# Substitutions in an antibody Fv against an ArsR family regulator

The starting design was a 228-residue antibody Fv that the model could not place reliably on its target, an ArsR family transcriptional regulator from the Terrabacteria group. All structures and outcomes described here are predictions from a structural model, plausible but untested by experiment.

Target sequence: MTAQLELVETFAALGDPVRQLIVERLAEGDATVNELAALFPISLQAVSRHIKVLEAAGVVSRSRVAQSRPVHLEAASLIRTADWLEAHRLRLESRYERLDAVLEELKES

Starting design: VH: EVQLVESGGGLVQPGGSLRLSCAASGFTFSTKAMNWVRQAPGKGLEWVSWIFGNGGLIYYADSVKGRFTISRDNAKNSLSLQMNSLRDEDTAVYYCARDFVYKARRMMDVWGQGTTVTVSS VL: DIQMTQSPSSVSASVGDRVTITCRASQGIYNRLAWYQQKPGKAPKFLIYAASILASGVPSRFSGSGSGTDFTLTISSLQPEDFATYYCLQLWSVPKTFGGGTKVEIK

Binder residues are marked heavy or light, and numbering runs sequentially along each chain.

## 1. Heavy N54I, A104T and R106D

The variant with heavy N54I in CDR-H2 and heavy A104T and R106D in CDR-H3 was predicted to engage the target less strongly than the starting design did. Neither design had a dependable placement, so contacts could not explain the difference. The start remained the reference, meaning the best design so far and the basis for the next variant.

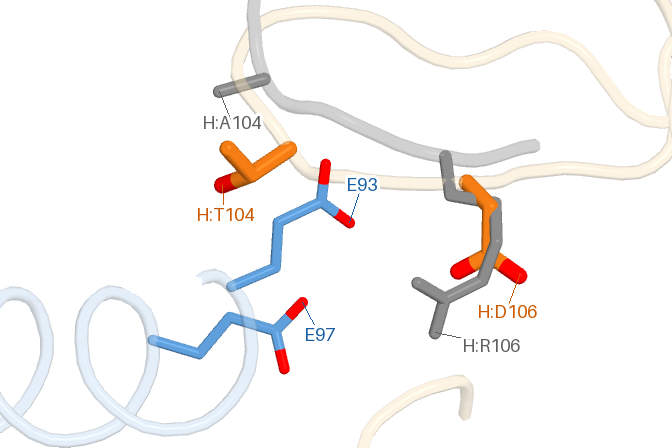
Heavy A104T and R106D, with the old binder laid onto the new pose, showing old side chains in gray, new ones in orange and target E93 and E97 in blue. Each close-up shows one of several predicted models, with close polar atoms joined by dashes; the text counts only contacts that most of the models share.

## 2. Heavy G56L and A104S, light S93Y

Compared with the reference, the binder carrying heavy G56L, heavy A104S and light S93Y showed a loss of predicted affinity. The substitutions added bulk to CDR-H2, CDR-H3 and CDR-L3, but the pose was still uncertain and offered no explanation. None was kept.

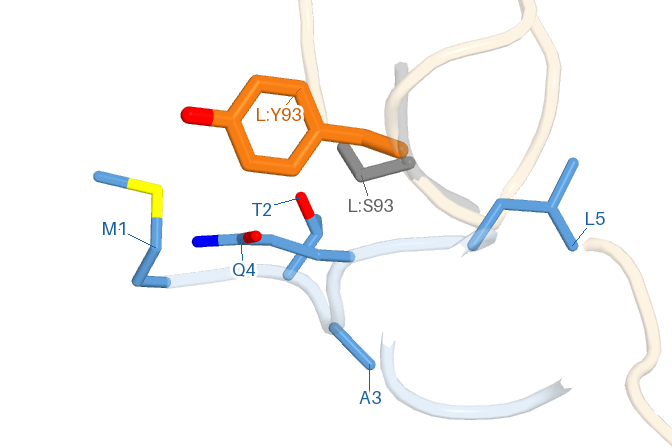
Light S93Y with target M1, T2, A3, Q4 and L5, the old binder laid onto the new pose.

## 3. Light W92N

Predicted affinity improved after light W92N in CDR-L3. The Fv now took a definite position, with the asparagine grazing target P41, I42 and S43. Such faint contact suggested that removing the bulky tryptophan mattered more than anything asparagine added. This variant became the reference.

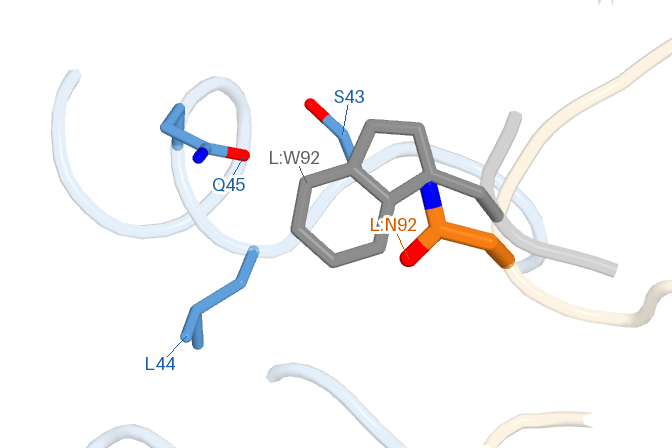
Light W92N with target S43, L44 and Q45.

## 4. Light Y30I

The computed binding outcome for light Y30I in CDR-L1, set against the reference, was a gain. The tyrosine had formed a hydrogen bond with target Q45, whereas isoleucine made no consistent contact. That bond appeared dispensable, though the contacts did not account for the improvement. Light I30 was carried forward.

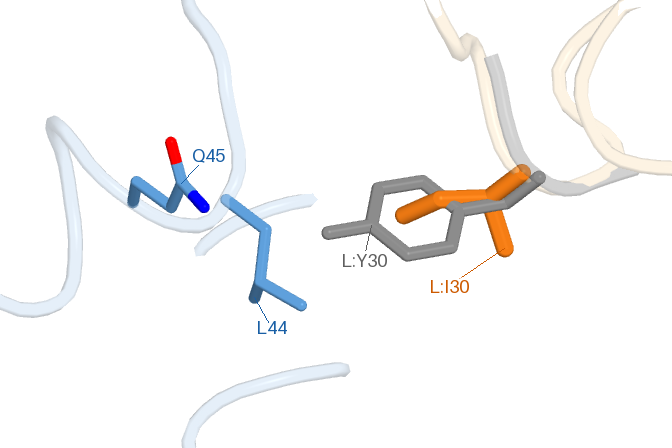
Light Y30I with target L44 and Q45.

## 5. Heavy N54L

The heavy N54L variant was predicted to engage the target far less strongly than the reference did. This CDR-H2 asparagine had been hydrogen-bonded to target E24, and with leucine the Fv lost its defined placement. Leucine is similar in size, but its side chain cannot donate a hydrogen bond, so it probably deprived the carboxylate of a polar partner. Asparagine stayed.

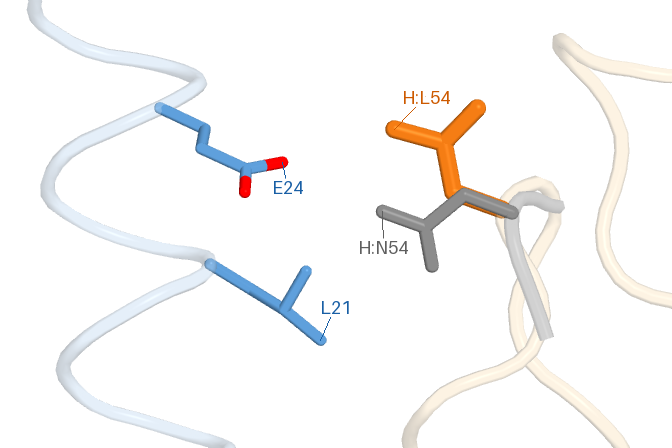
Heavy N54L with target L21 and E24.

## 6. Heavy V101A and A104G, light S93D

Relative to the reference, the binder carrying heavy V101A, heavy A104G and light S93D gained modelled affinity, and all three substitutions were kept.

In CDR-H3, heavy A101 lay against target A38 as the valine had. Heavy A104 had rested on target N34 and E35, while glycine only brushed those residues and A38. In CDR-L3, light D93 kept the serine's contact with target I42 and also reached S43, forming a hydrogen bond to its backbone. Elsewhere, heavy W50 gained contact with target F40, and heavy R106 with target P41. The Fv seemed to sit more snugly, but this variant alone could not assign the credit.

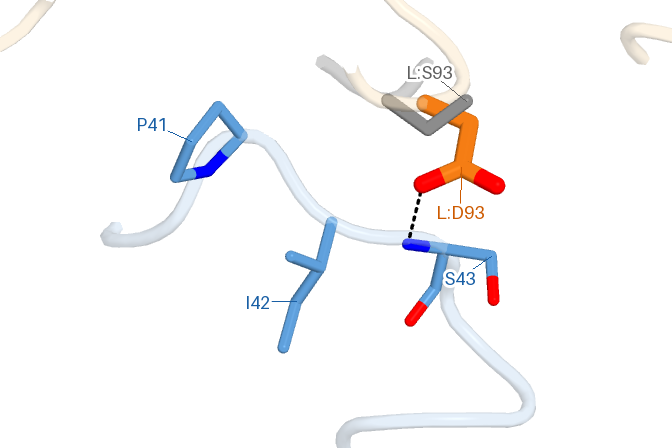
Light S93D with target P41, I42 and S43.

## 7. Heavy F52Y, G56P and G104H

Predicted affinity was greatly reduced after heavy F52Y, G56P and G104H. Heavy Y52 kept the phenylalanine's contact with target L21 but lost F40. The glycines' already faint contacts narrowed to target P17 for the proline and target N34 for the histidine. Heavy W50 also parted from target F40, heavy N54 from target E24 and heavy A101 from target A38.

Losses this widespread suggested a shifted interface, perhaps because rigid or bulky residues had replaced flexible glycines. The reference was retained.

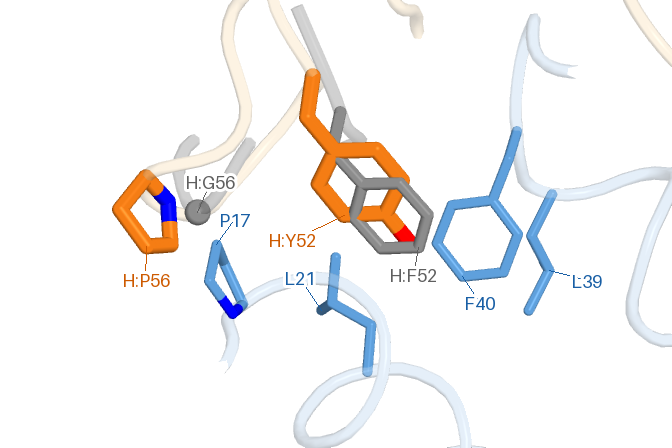
Heavy F52Y and G56P with target P17, L21, L39 and F40.

## 8. Light D93S

Against the reference, the predicted binding outcome for light D93S was a loss. Serine still touched target I42 but gave up the contact and backbone hydrogen bond with S43, and heavy R106 came away from target P41. This single reversion supported a contribution from aspartate, whose longer side chain probably reaches a backbone NH that serine cannot. Light D93 stayed.

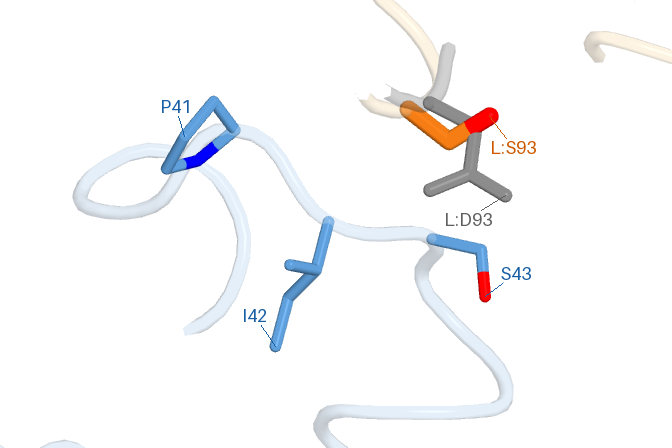
Light D93S with target P41, I42 and S43.

## 9. Heavy A101V

In the model, the heavy A101V variant engaged the target much less strongly than the reference did. Both side chains met target A38, but with valine heavy W50 lost target F40, and heavy R106 lost both target P41 and its hydrogen bond to the I42 backbone. The branched valine may have propped the Fv away from the target helix, loosening these other contacts. Alanine was retained.

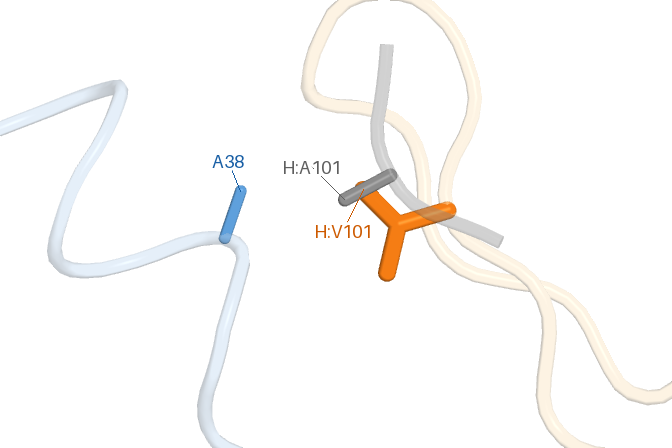
Heavy A101V with target A38.

## 10. Heavy L57M

Compared with the reference, the binder carrying heavy L57M in CDR-H2 lost computed affinity. Leucine had covered a hydrophobic patch formed by target P17, V18, L21 and F40, whereas methionine reached only P17 and V18. Since both are nonpolar, leucine's branched shape probably fitted the patch better. The substitution was dropped.

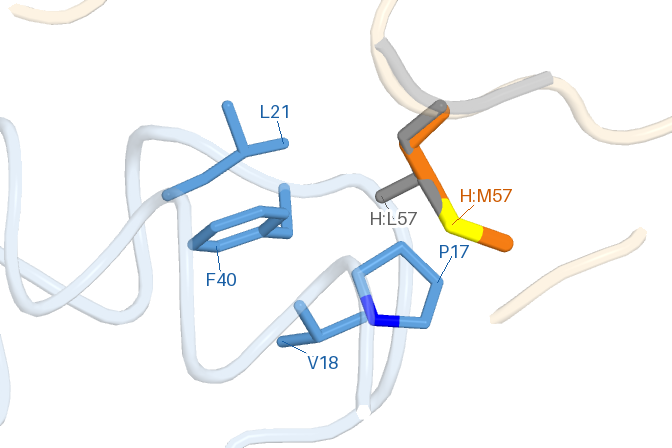
Heavy L57M with target P17, V18, L21 and F40.

## 11. Heavy F52S and G104A, light V94G

Expected affinity fell sharply after heavy F52S, heavy G104A and light V94G, and the variant could not be positioned reliably. In the reference, heavy F52 lay on target L21 and F40, heavy G104 skimmed target N34, E35 and A38, and light V94 sat against target P41 with a hydrogen bond between their backbones. Removing two hydrophobic side chains was a plausible cause, though the effects could not be separated. Nothing was carried forward.

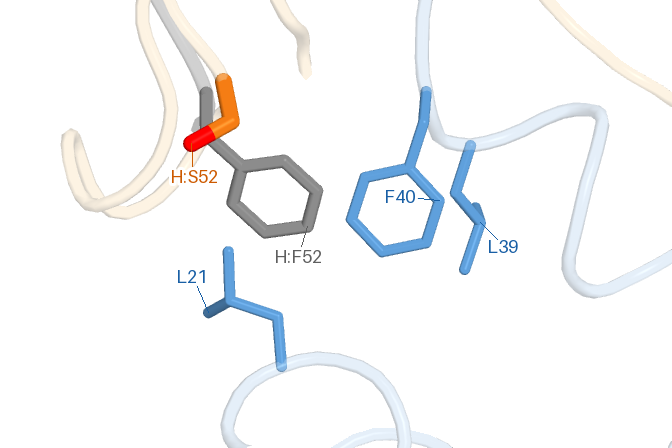
Heavy F52S with target L21, L39 and F40, the variant laid onto the earlier design's pose.

## 12. Heavy Y59F and R106Y

The modelled binding outcome for heavy Y59F with heavy R106Y was a large loss against the reference, and no dependable pose remained. Heavy Y59 had rested on target P41 and I42. Heavy R106 had contacted target A38 and P41 and formed hydrogen bonds to the backbones of A37, F40 and I42.

Arginine can donate to several carbonyls at the end of a helix, which tyrosine cannot match. That made R106Y the likelier cause, although it was not tested alone. Both substitutions were discarded.

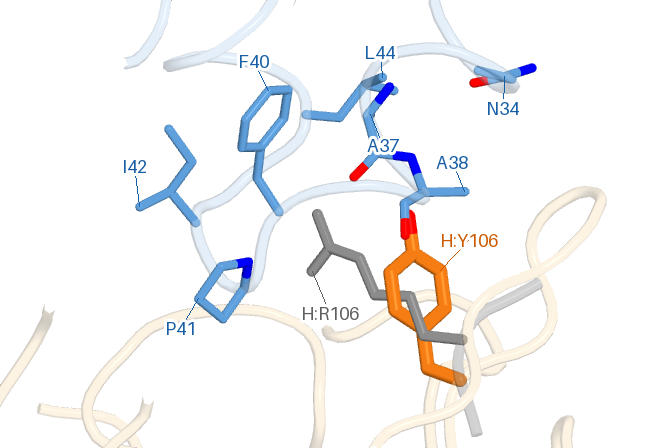
Heavy R106Y with target N34, A37, A38, F40, P41, I42 and L44.

## 13. Heavy F52Y

The heavy F52Y variant was predicted to engage the target about as strongly as the reference did. Either aromatic ring lay against target L21 and F40, so the added hydroxyl seemed tolerated without being useful. The loss in variant 7 therefore probably came from its other substitutions or from the combination. The reference kept phenylalanine.

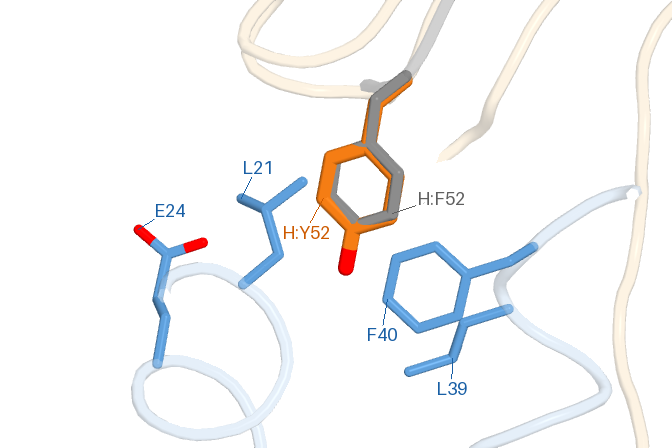
Heavy F52Y with target L21, E24, L39 and F40.

## 14. Heavy L57S

In comparison to the reference, the binder carrying heavy L57S showed a loss of predicted affinity. Where leucine had spanned target P17, V18, L21 and F40, serine made only glancing contact with V18 and L21. Being small and polar, it was a poor match for this patch, and as with methionine, reduced coverage was the likely cost. Leucine stayed.

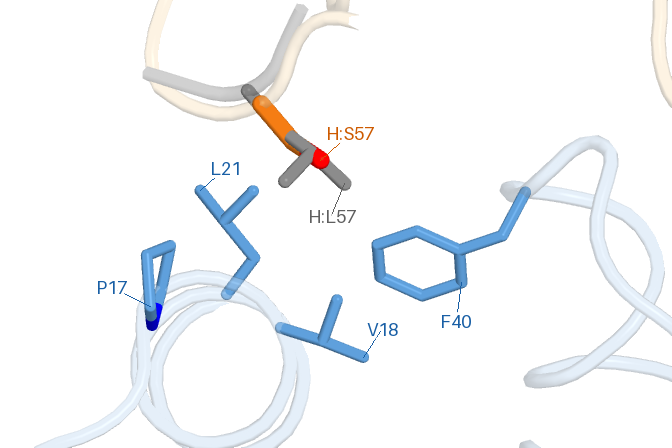
Heavy L57S with target P17, V18, L21 and F40.

## 15. Light R32G and N92D

Computed affinity improved after light R32G and N92D. In CDR-L1, the arginine had leaned on target L44. Glycine made no lasting contact, and light I30 now met that leucine instead. Light N92 had shared a backbone-to-backbone hydrogen bond with target S43 in the reference, while aspartate only grazed P41, I42, S43 and L44.

Removing the long, charged arginine may have allowed a better hydrophobic pairing with target L44, but neither substitution was isolated. The pair entered the reference.

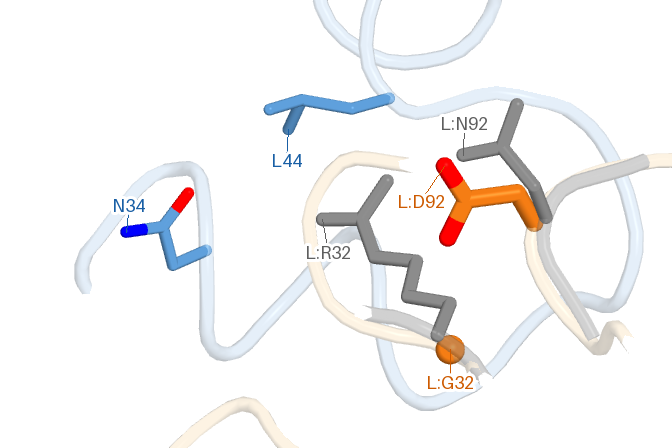
Light N92D and R32G with target N34 and L44.

## 16. Heavy W50Y, light D93S and V94L

For heavy W50Y with light D93S and V94L, the predicted binding outcome was a large loss against the reference. The Fv no longer had a clear placement. Previously, heavy W50 had covered target F40 and P41, light D93 had bonded to the target S43 backbone, and light V94 had held target P41.

All three substitutions thus altered the grip on one target loop. Light D93S had been unfavorable alone in variant 8, but the share of the other two was unresolved. None was kept.

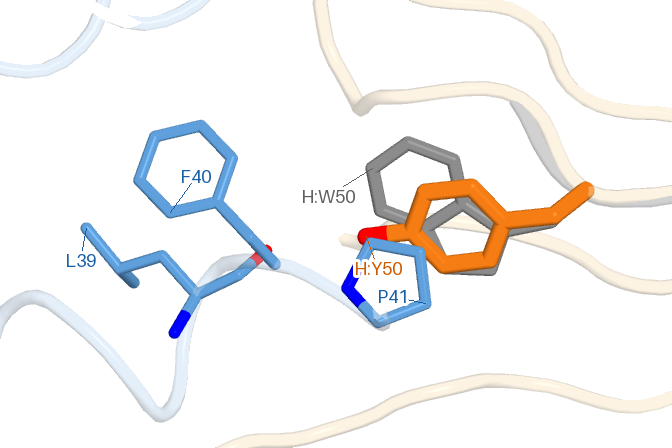
Heavy W50Y with target L39, F40 and P41, the variant laid onto the earlier design's pose.

## 17. Heavy A101V

Made on the updated reference, the heavy A101V variant was again predicted to engage the target far less strongly. Contact with target A38 persisted, but heavy F52 lost target L39, and heavy R106 lost target P41 and its hydrogen bond to the A37 backbone. A large loss in both backgrounds strengthened the inference that extra bulk here displaces nearby contacts. Alanine stayed.

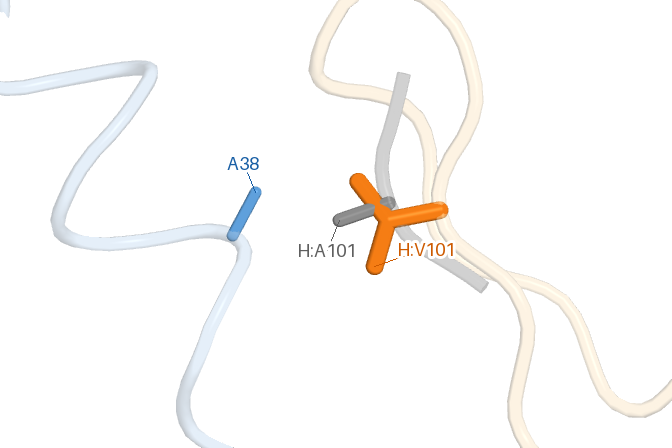
Heavy A101V with target A38.

## The final design and what the target favors

Variant 15 was the best overall, with predicted binding far better than that of the start, although its modelled interface was only moderately certain. It differed from the start by heavy V101A and A104G and light Y30I, R32G, W92D and S93D.

Final design: VH: EVQLVESGGGLVQPGGSLRLSCAASGFTFSTKAMNWVRQAPGKGLEWVSWIFGNGGLIYYADSVKGRFTISRDNAKNSLSLQMNSLRDEDTAVYYCARDFAYKGRRMMDVWGQGTTVTVSS VL: DIQMTQSPSSVSASVGDRVTITCRASQGIINGLAWYQQKPGKAPKFLIYAASILASGVPSRFSGSGSGTDFTLTISSLQPEDFATYYCLQLDDVPKTFGGGTKVEIK

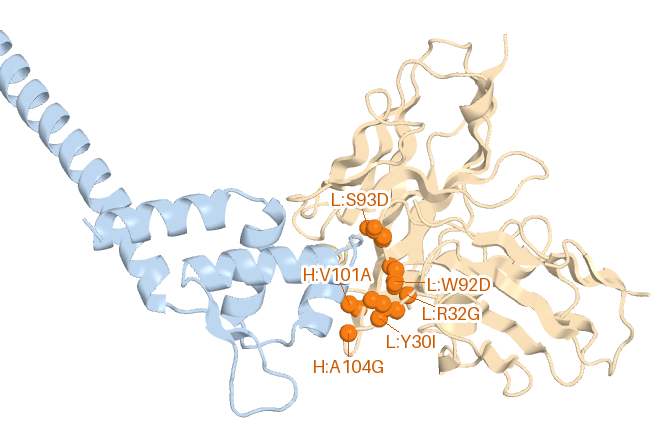
The whole final complex, with the target in pale blue, the binder in pale orange and side chains that differ from the start as orange spheres.

The predictions favor a binder that surrounds the target loop from F40 to S43 and satisfies its exposed backbone. Arginine at heavy 106 donates hydrogen bonds to target A37, F40 and I42, aspartate at light 93 accepts one from target S43, and light V94 pairs backbone to backbone with target P41. The aromatic rings of heavy W50 and Y59 cover the loop's nonpolar side chains.

Beside the loop, they favor an aromatic residue at heavy 52, either phenylalanine or tyrosine, against target L21 and F40. Leucine suits heavy 57, spanning target P17, V18, L21 and F40, and asparagine at heavy 54 gives target E24 a polar partner. Heavy 101 does best as a small alanine against target A38. Isoleucine at light 30 meets target L44, while the glycines at heavy 104 and light 32 and the aspartate at light 92 are supported only as parts of combinations.

The predictions argue against valine at heavy 101, tryptophan at light 92, leucine at heavy 54, serine at light 93, and methionine or serine at heavy 57. Replacing heavy W50, heavy R106 or light V94 also looks risky, though that evidence comes only from combined substitutions.